# Mutating a minibinder against Echinacea glutathione transferase

The target, glutathione transferase from Echinacea: MPSYKYTYFTFKSRPEVNRLLFLLAGVEYENNCIDHNQYWAMRSDGKLPLLQLPILETDGRIIIQSRAIQRYLAKKFGFYGNGVEDELLIDEAVETAEEILDYALPWIYRELDEKKNAEIKKEYWDYHGPRLLPFLEKRLEGSTSGFFVGDSLTVADLSVFNAIDILSDCAPEELTSYKKLLEHKAKIETNPKLTKYIGERQLVPIRQTFLGIIALKEKEKSK

The starting minibinder: MKERVAKMTEEEQEELFNEALDEDDILGTASVVIESILAAGDDDHRIEMAYDLAQKLLEHLEQ

However plausible they look, all structures and binding effects here are computed, not measured.

## Lys2Phe/Ile34Tyr/Glu35Gln

What does Lys2Phe/Ile34Tyr/Glu35Gln do in helices 1 and 3? It is predicted to destabilize the complex greatly. Originally, binder Lys2 has no steady partner, Ile34 grazes target Ile213, and Glu35 rests against target Lys217. The variant cannot be placed reliably, so crowding by tyrosine and lost charge attraction are only possible explanations.

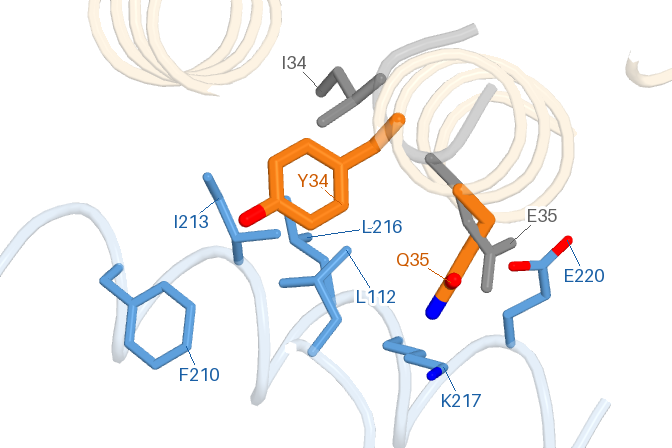
Ile34Tyr/Glu35Gln is overlaid on the parent pose near target Ile213 and Lys217, with old side chains gray, new ones orange and target residues blue. Only one of the repeated predictions is pictured each time, with dashes for its possible hydrogen bonds; the text counts only contacts that most of the models share.

## Asp42Ser/Ala54Gln/Leu57Met

How does Asp42Ser/Ala54Gln/Leu57Met fare? The prediction is a less stable complex. In the parent sequence, loop residue Asp42 meets target Arg110, while Ala54 and Leu57 in helix 4 meet target Ile213 and Leu216. No dependable pose emerges, but removing an acid beside arginine, or putting a polar amide against isoleucine, could be costly.

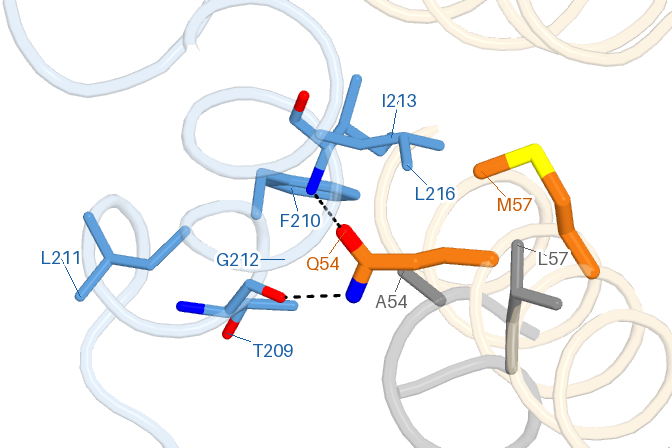
Ala54Gln/Leu57Met appears with target Ile213 and Leu216.

## Ala50Met

What about Ala50Met alone, in helix 4? This mutation is predicted to destabilize the complex. The alanine has no consistent target contact, and the variant's placement is uncertain. Perhaps a long side chain lacks room here.

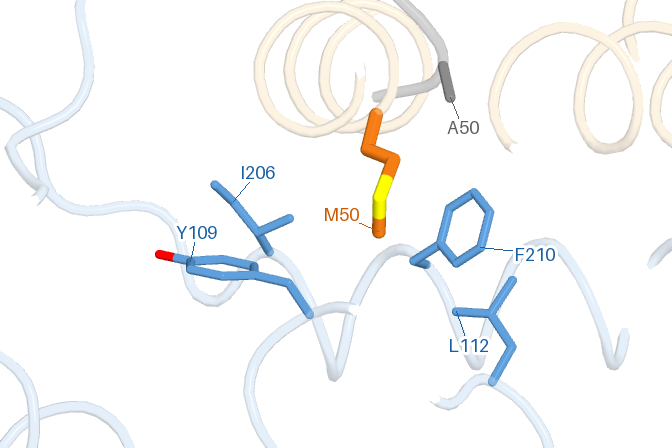
Ala50Met is shown with target Tyr109, Leu112, Ile206 and Phe210.

## Met49Phe

And Met49Phe, one position earlier? It is predicted to stabilize the complex greatly, and the variant becomes the parent sequence. Both side chains lie against target His36, but a rigid aromatic ring may fit the histidine better. Elsewhere, binder Asp43 gains a hydrogen bond to target Gln52, and binder Leu57 reaches target Ile213.

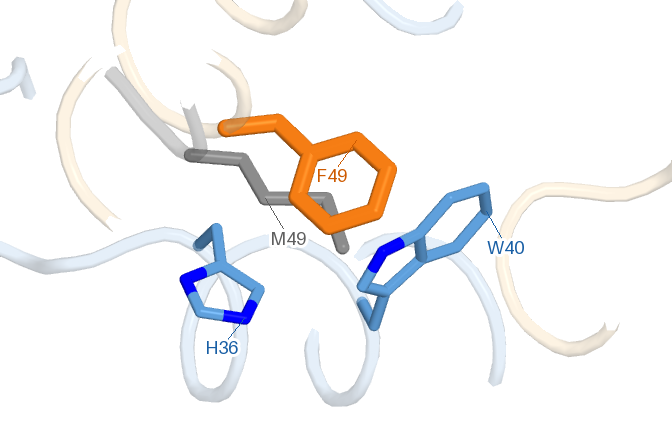
Met49Phe appears with target His36 and Trp40.

## Glu10Gln/Leu57Lys

What follows from Glu10Gln/Leu57Lys? Strong destabilization is predicted, with no trustworthy pose. Binder Glu10, in helix 2, touches and hydrogen-bonds to target Trp40, while binder Leu57 sits against target Ile213 and Leu216. Lysine's charge probably suits that nonpolar patch poorly, though neither mutation is tested alone.

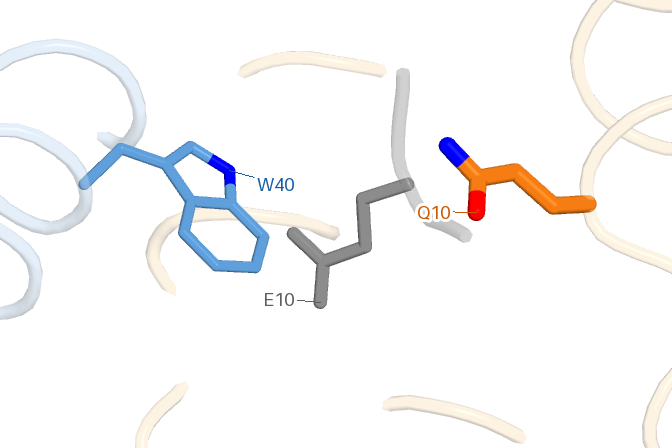
Glu10Gln is overlaid on the parent pose beside target Trp40.

## Glu14Asp/Glu48Asp/Leu58Ile

Does the conservative set Glu14Asp/Glu48Asp/Leu58Ile matter? Yes, it is predicted to destabilize the complex severely. Binder Glu14 in helix 2 has no steady partner by now. In helix 4, Glu48 meets target Phe9, Asp35 and His36, and Leu58 meets target Thr209, Gly212 and Ile213. Shorter reach or altered branching may spoil these fits, but the new arrangement is unresolved.

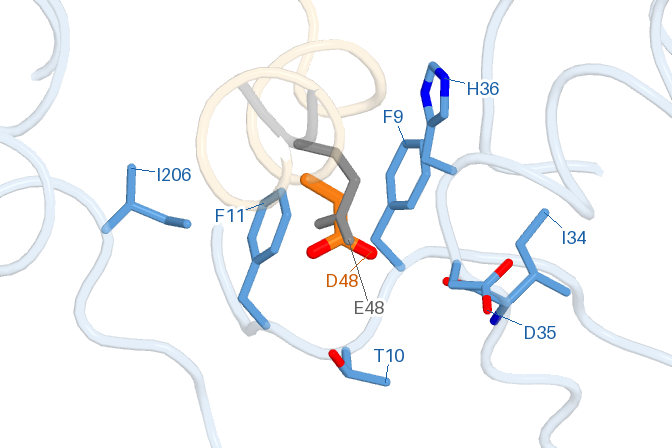
Glu48Asp is shown with target Phe9, Asp35 and His36.

## Ile34Leu/Ile47Met

What comes of the nonpolar exchanges Ile34Leu/Ile47Met? The modelled complex is greatly destabilized. Binder position 34 only brushes target Leu112 and Ile213 either way. In helix 4, Met47 keeps isoleucine's contacts with target Phe11 and Tyr109 but loses Arg110 and Ile206. Hydrogen bonds to target Arg110 and Gln52 also vanish, suggesting that branched Ile47 helps seat the neighboring loop.

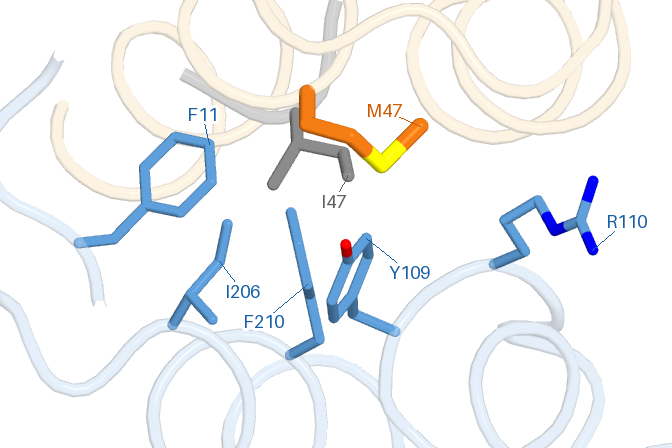
Ile47Met appears among target Phe11, Tyr109, Arg110 and Ile206.

## Glu48Gln/Asp52Glu

How does Glu48Gln/Asp52Glu play out in helix 4? The pair is predicted to stabilize the complex and is carried forward. Binder Gln48 keeps target Phe9 and His36 but leaves Asp35, possibly easing repulsion between acids. Where binder Asp52 only skims target His36, Glu52 presses against it and hydrogen-bonds to its backbone, despite approaching the like charge of Asp35. Either mutation could supply the gain.

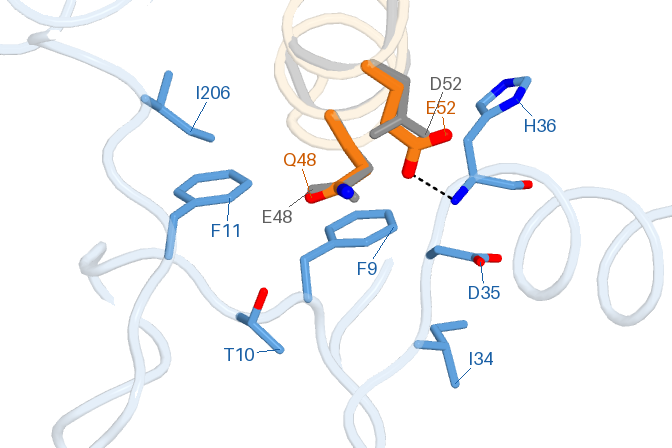
Glu48Gln/Asp52Glu is shown with target Phe9, Asp35 and His36.

## Ile37Phe

What does Ile37Phe do in helix 3? It is predicted to destabilize the complex. Neither side chain engages the target steadily. Binder Leu27 loses target Leu216, while binder Asp43 gains a hydrogen bond to target Gln52, so the cost may be indirect.

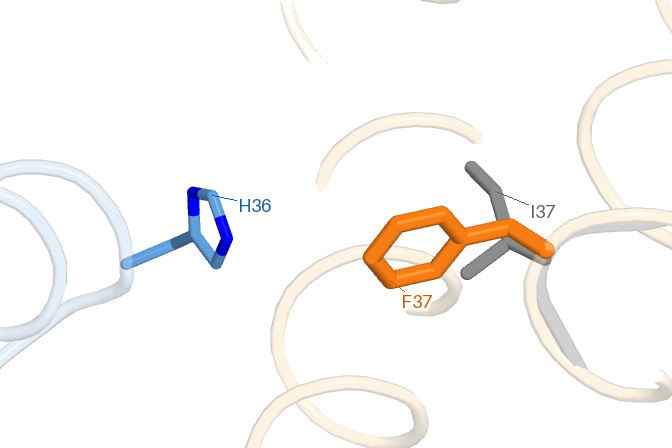
Ile37Phe is drawn with target His36.

## Glu10Phe

Does Glu10Phe shift the balance? Predicted stability is essentially unchanged, and the parent sequence stays. Binder Phe10 still touches target Trp40 and trades glutamate's hydrogen bond to target His36 for packing. Binder Gln48 exchanges its His36 contact for hydrogen bonds to target Thr10. These trades may cancel.

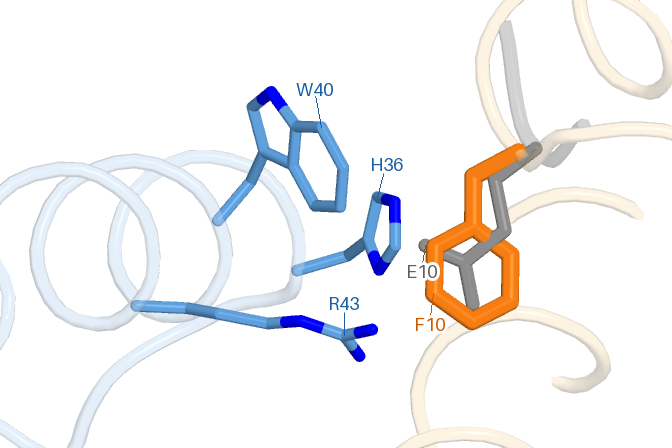
Glu10Phe appears with target His36, Trp40 and Arg43.

## Ala20Leu

What happens with Ala20Leu in helix 2? Destabilization is predicted, although neither residue holds a target contact. Binder Leu27, Glu35 and Leu61 lose target Glu220, Lys217 and Leu216, respectively, while binder Ile34 gains target Leu112. The added bulk may shift the binder's helices.

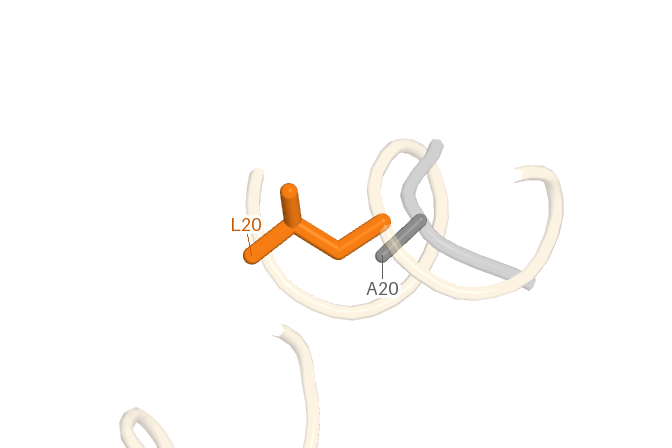
Ala20Leu is shown with no target residue near enough to draw.

## Glu10Phe/Tyr51Trp

Where does Glu10Phe/Tyr51Trp lead? Predicted stability stays about level, and the pair is not kept. Binder Phe10 again lies against target His36 and Trp40. In helix 4, Trp51 retains tyrosine's contacts with target Val204, Ile206, Thr209 and Phe210, loses Pro205 and hydrogen-bonds to Thr209. This largely nonpolar patch seems to accept either ring.

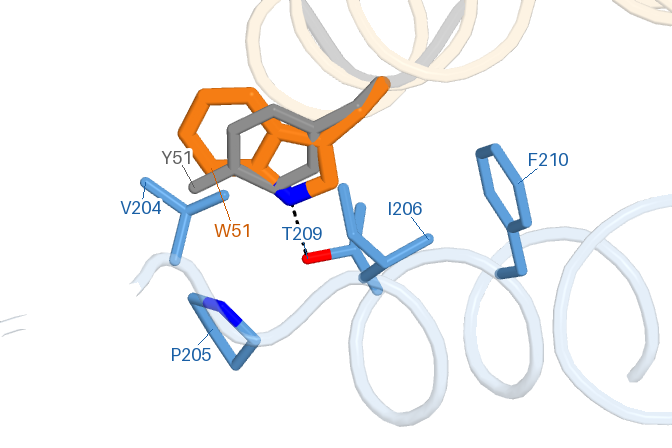
Tyr51Trp appears with target Val204, Pro205, Ile206, Thr209 and Phe210.

## Glu35Gln/Asp42Gly/Glu52Lys

What if Glu35Gln/Asp42Gly/Glu52Lys replaces three acids? The variant is predicted to destabilize the complex greatly and has no reliable pose. Binder Glu35 and Asp42 form salt bridges with target Lys217 and Arg110, which neutral replacements cannot make. Lysine at binder position 52 might attract target Asp35, but any such benefit appears outweighed.

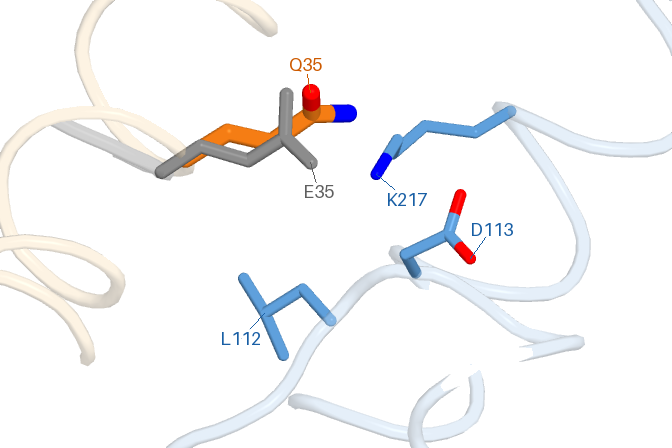
Glu35Gln is overlaid on the parent pose near target Leu112, Asp113 and Lys217.

## Arg46Lys/Gln48Glu/Leu57Phe

How does Arg46Lys/Gln48Glu/Leu57Phe fare in helix 4? A large loss of stability is predicted, which the contacts do little to explain. Binder position 46 still lacks a steady partner, 48 still meets target Phe9 and His36, and 57 still meets target Ile213. Restoring a negative charge near target Asp35 may contribute, as may binder Glu35 losing its packing against target Lys217.

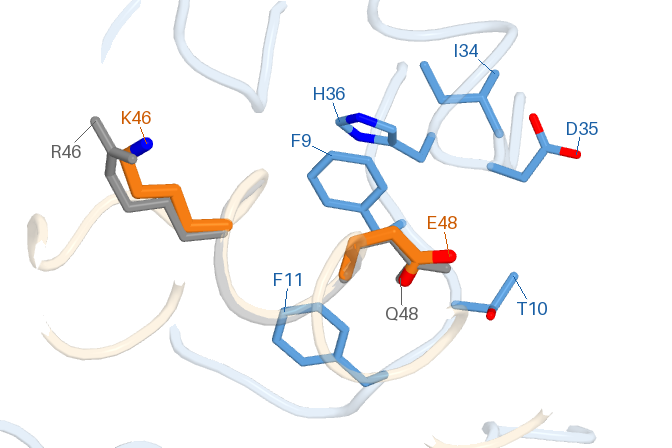
Arg46Lys/Gln48Glu is shown with target Phe9, Asp35 and His36.

## Glu52Asn

What does Glu52Asn do by itself? It is predicted to destabilize the complex. Binder Asn52 avoids the like charge of target Asp35 and touches target Phe9, His36, Tyr39 and Trp40, bonding to Trp40 through its own backbone. However, the hydrogen bond to the His36 backbone disappears, along with packing elsewhere on target Phe11, Thr209 and Lys217. The binder seems to shift at the expense of its wider interface.

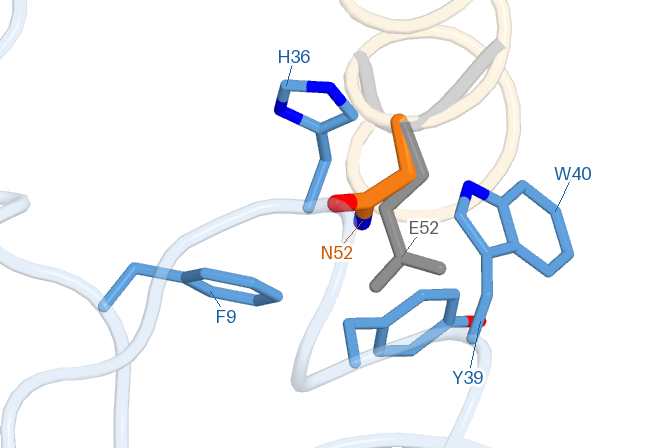
Glu52Asn appears with target Phe9, His36, Tyr39 and Trp40, the old binder overlaid on the new pose.

## Ile37Phe/Tyr51Trp/Glu52Asp

What does the combination Ile37Phe/Tyr51Trp/Glu52Asp bring? It is predicted to stabilize the complex and becomes the parent sequence. Binder position 37, previously unengaged, now meets target Arg110, Leu112, Ile206 and Phe210. Binder Trp51 gains target Phe11 and gives up Phe210, while binder Asp52 packs less on target His36 but keeps the backbone hydrogen bond, still near Asp35. Since Ile37Phe alone is unfavorable and Tyr51Trp looks neutral alongside Glu10Phe, the mutations may cooperate, and none earns sole credit.

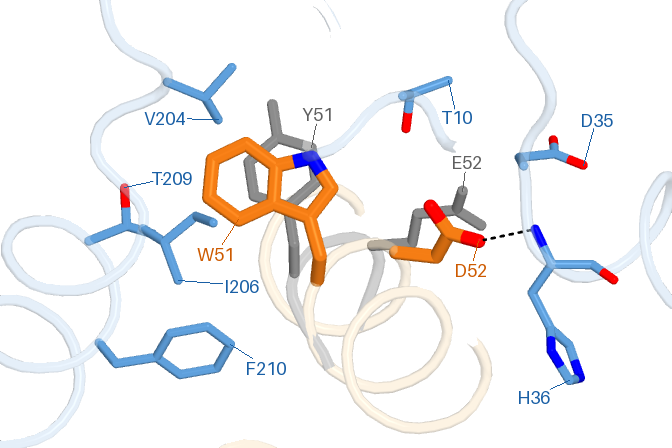
Tyr51Trp/Glu52Asp is shown with target Asp35, His36, Ile206 and Thr209.

## What this target wants

The best design carries Ile37Phe/Glu48Gln/Met49Phe/Tyr51Trp, with position 52 back to aspartate, and is predicted to form a far more stable complex than the starting minibinder.

Its sequence: MKERVAKMTEEEQEELFNEALDEDDILGTASVVIESFLAAGDDDHRIQFAWDLAQKLLEHLEQ

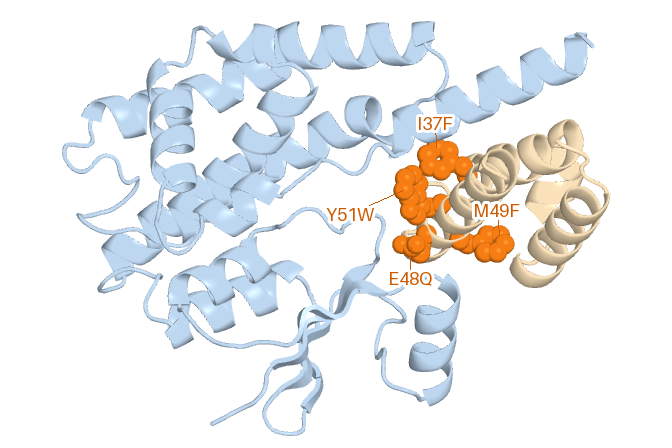
The final complex shows the target in pale blue, the binder in pale orange and side chains differing from the start as orange spheres.

The predictions favor an interface centered on binder helix 4. Around target Phe9, Phe11 and His36, they prefer branched Ile47, neutral polar Gln48, aromatic Phe49 and an acid at 52 that bonds to the His36 backbone. Of these, Phe49 is the only isolated gain.

Along the target's nonpolar stretch from Val204 to Ile214, they favor an aromatic ring at binder position 51 and hydrophobic helix 3 residues such as Val33 and Ile34, with Phe37 succeeding only alongside Trp51 and Asp52. Binder Asp42 and Asp44 complement target Arg110 and Lys12, while binder position 10 accepts glutamate or phenylalanine.

The predictions discourage extra bulk at binder positions 20 and 50, and asparagine at 52. Less certainly, because these mutations come in groups, they discourage removing the acids at 35 and 42, shortening residue 48 or replacing Leu57.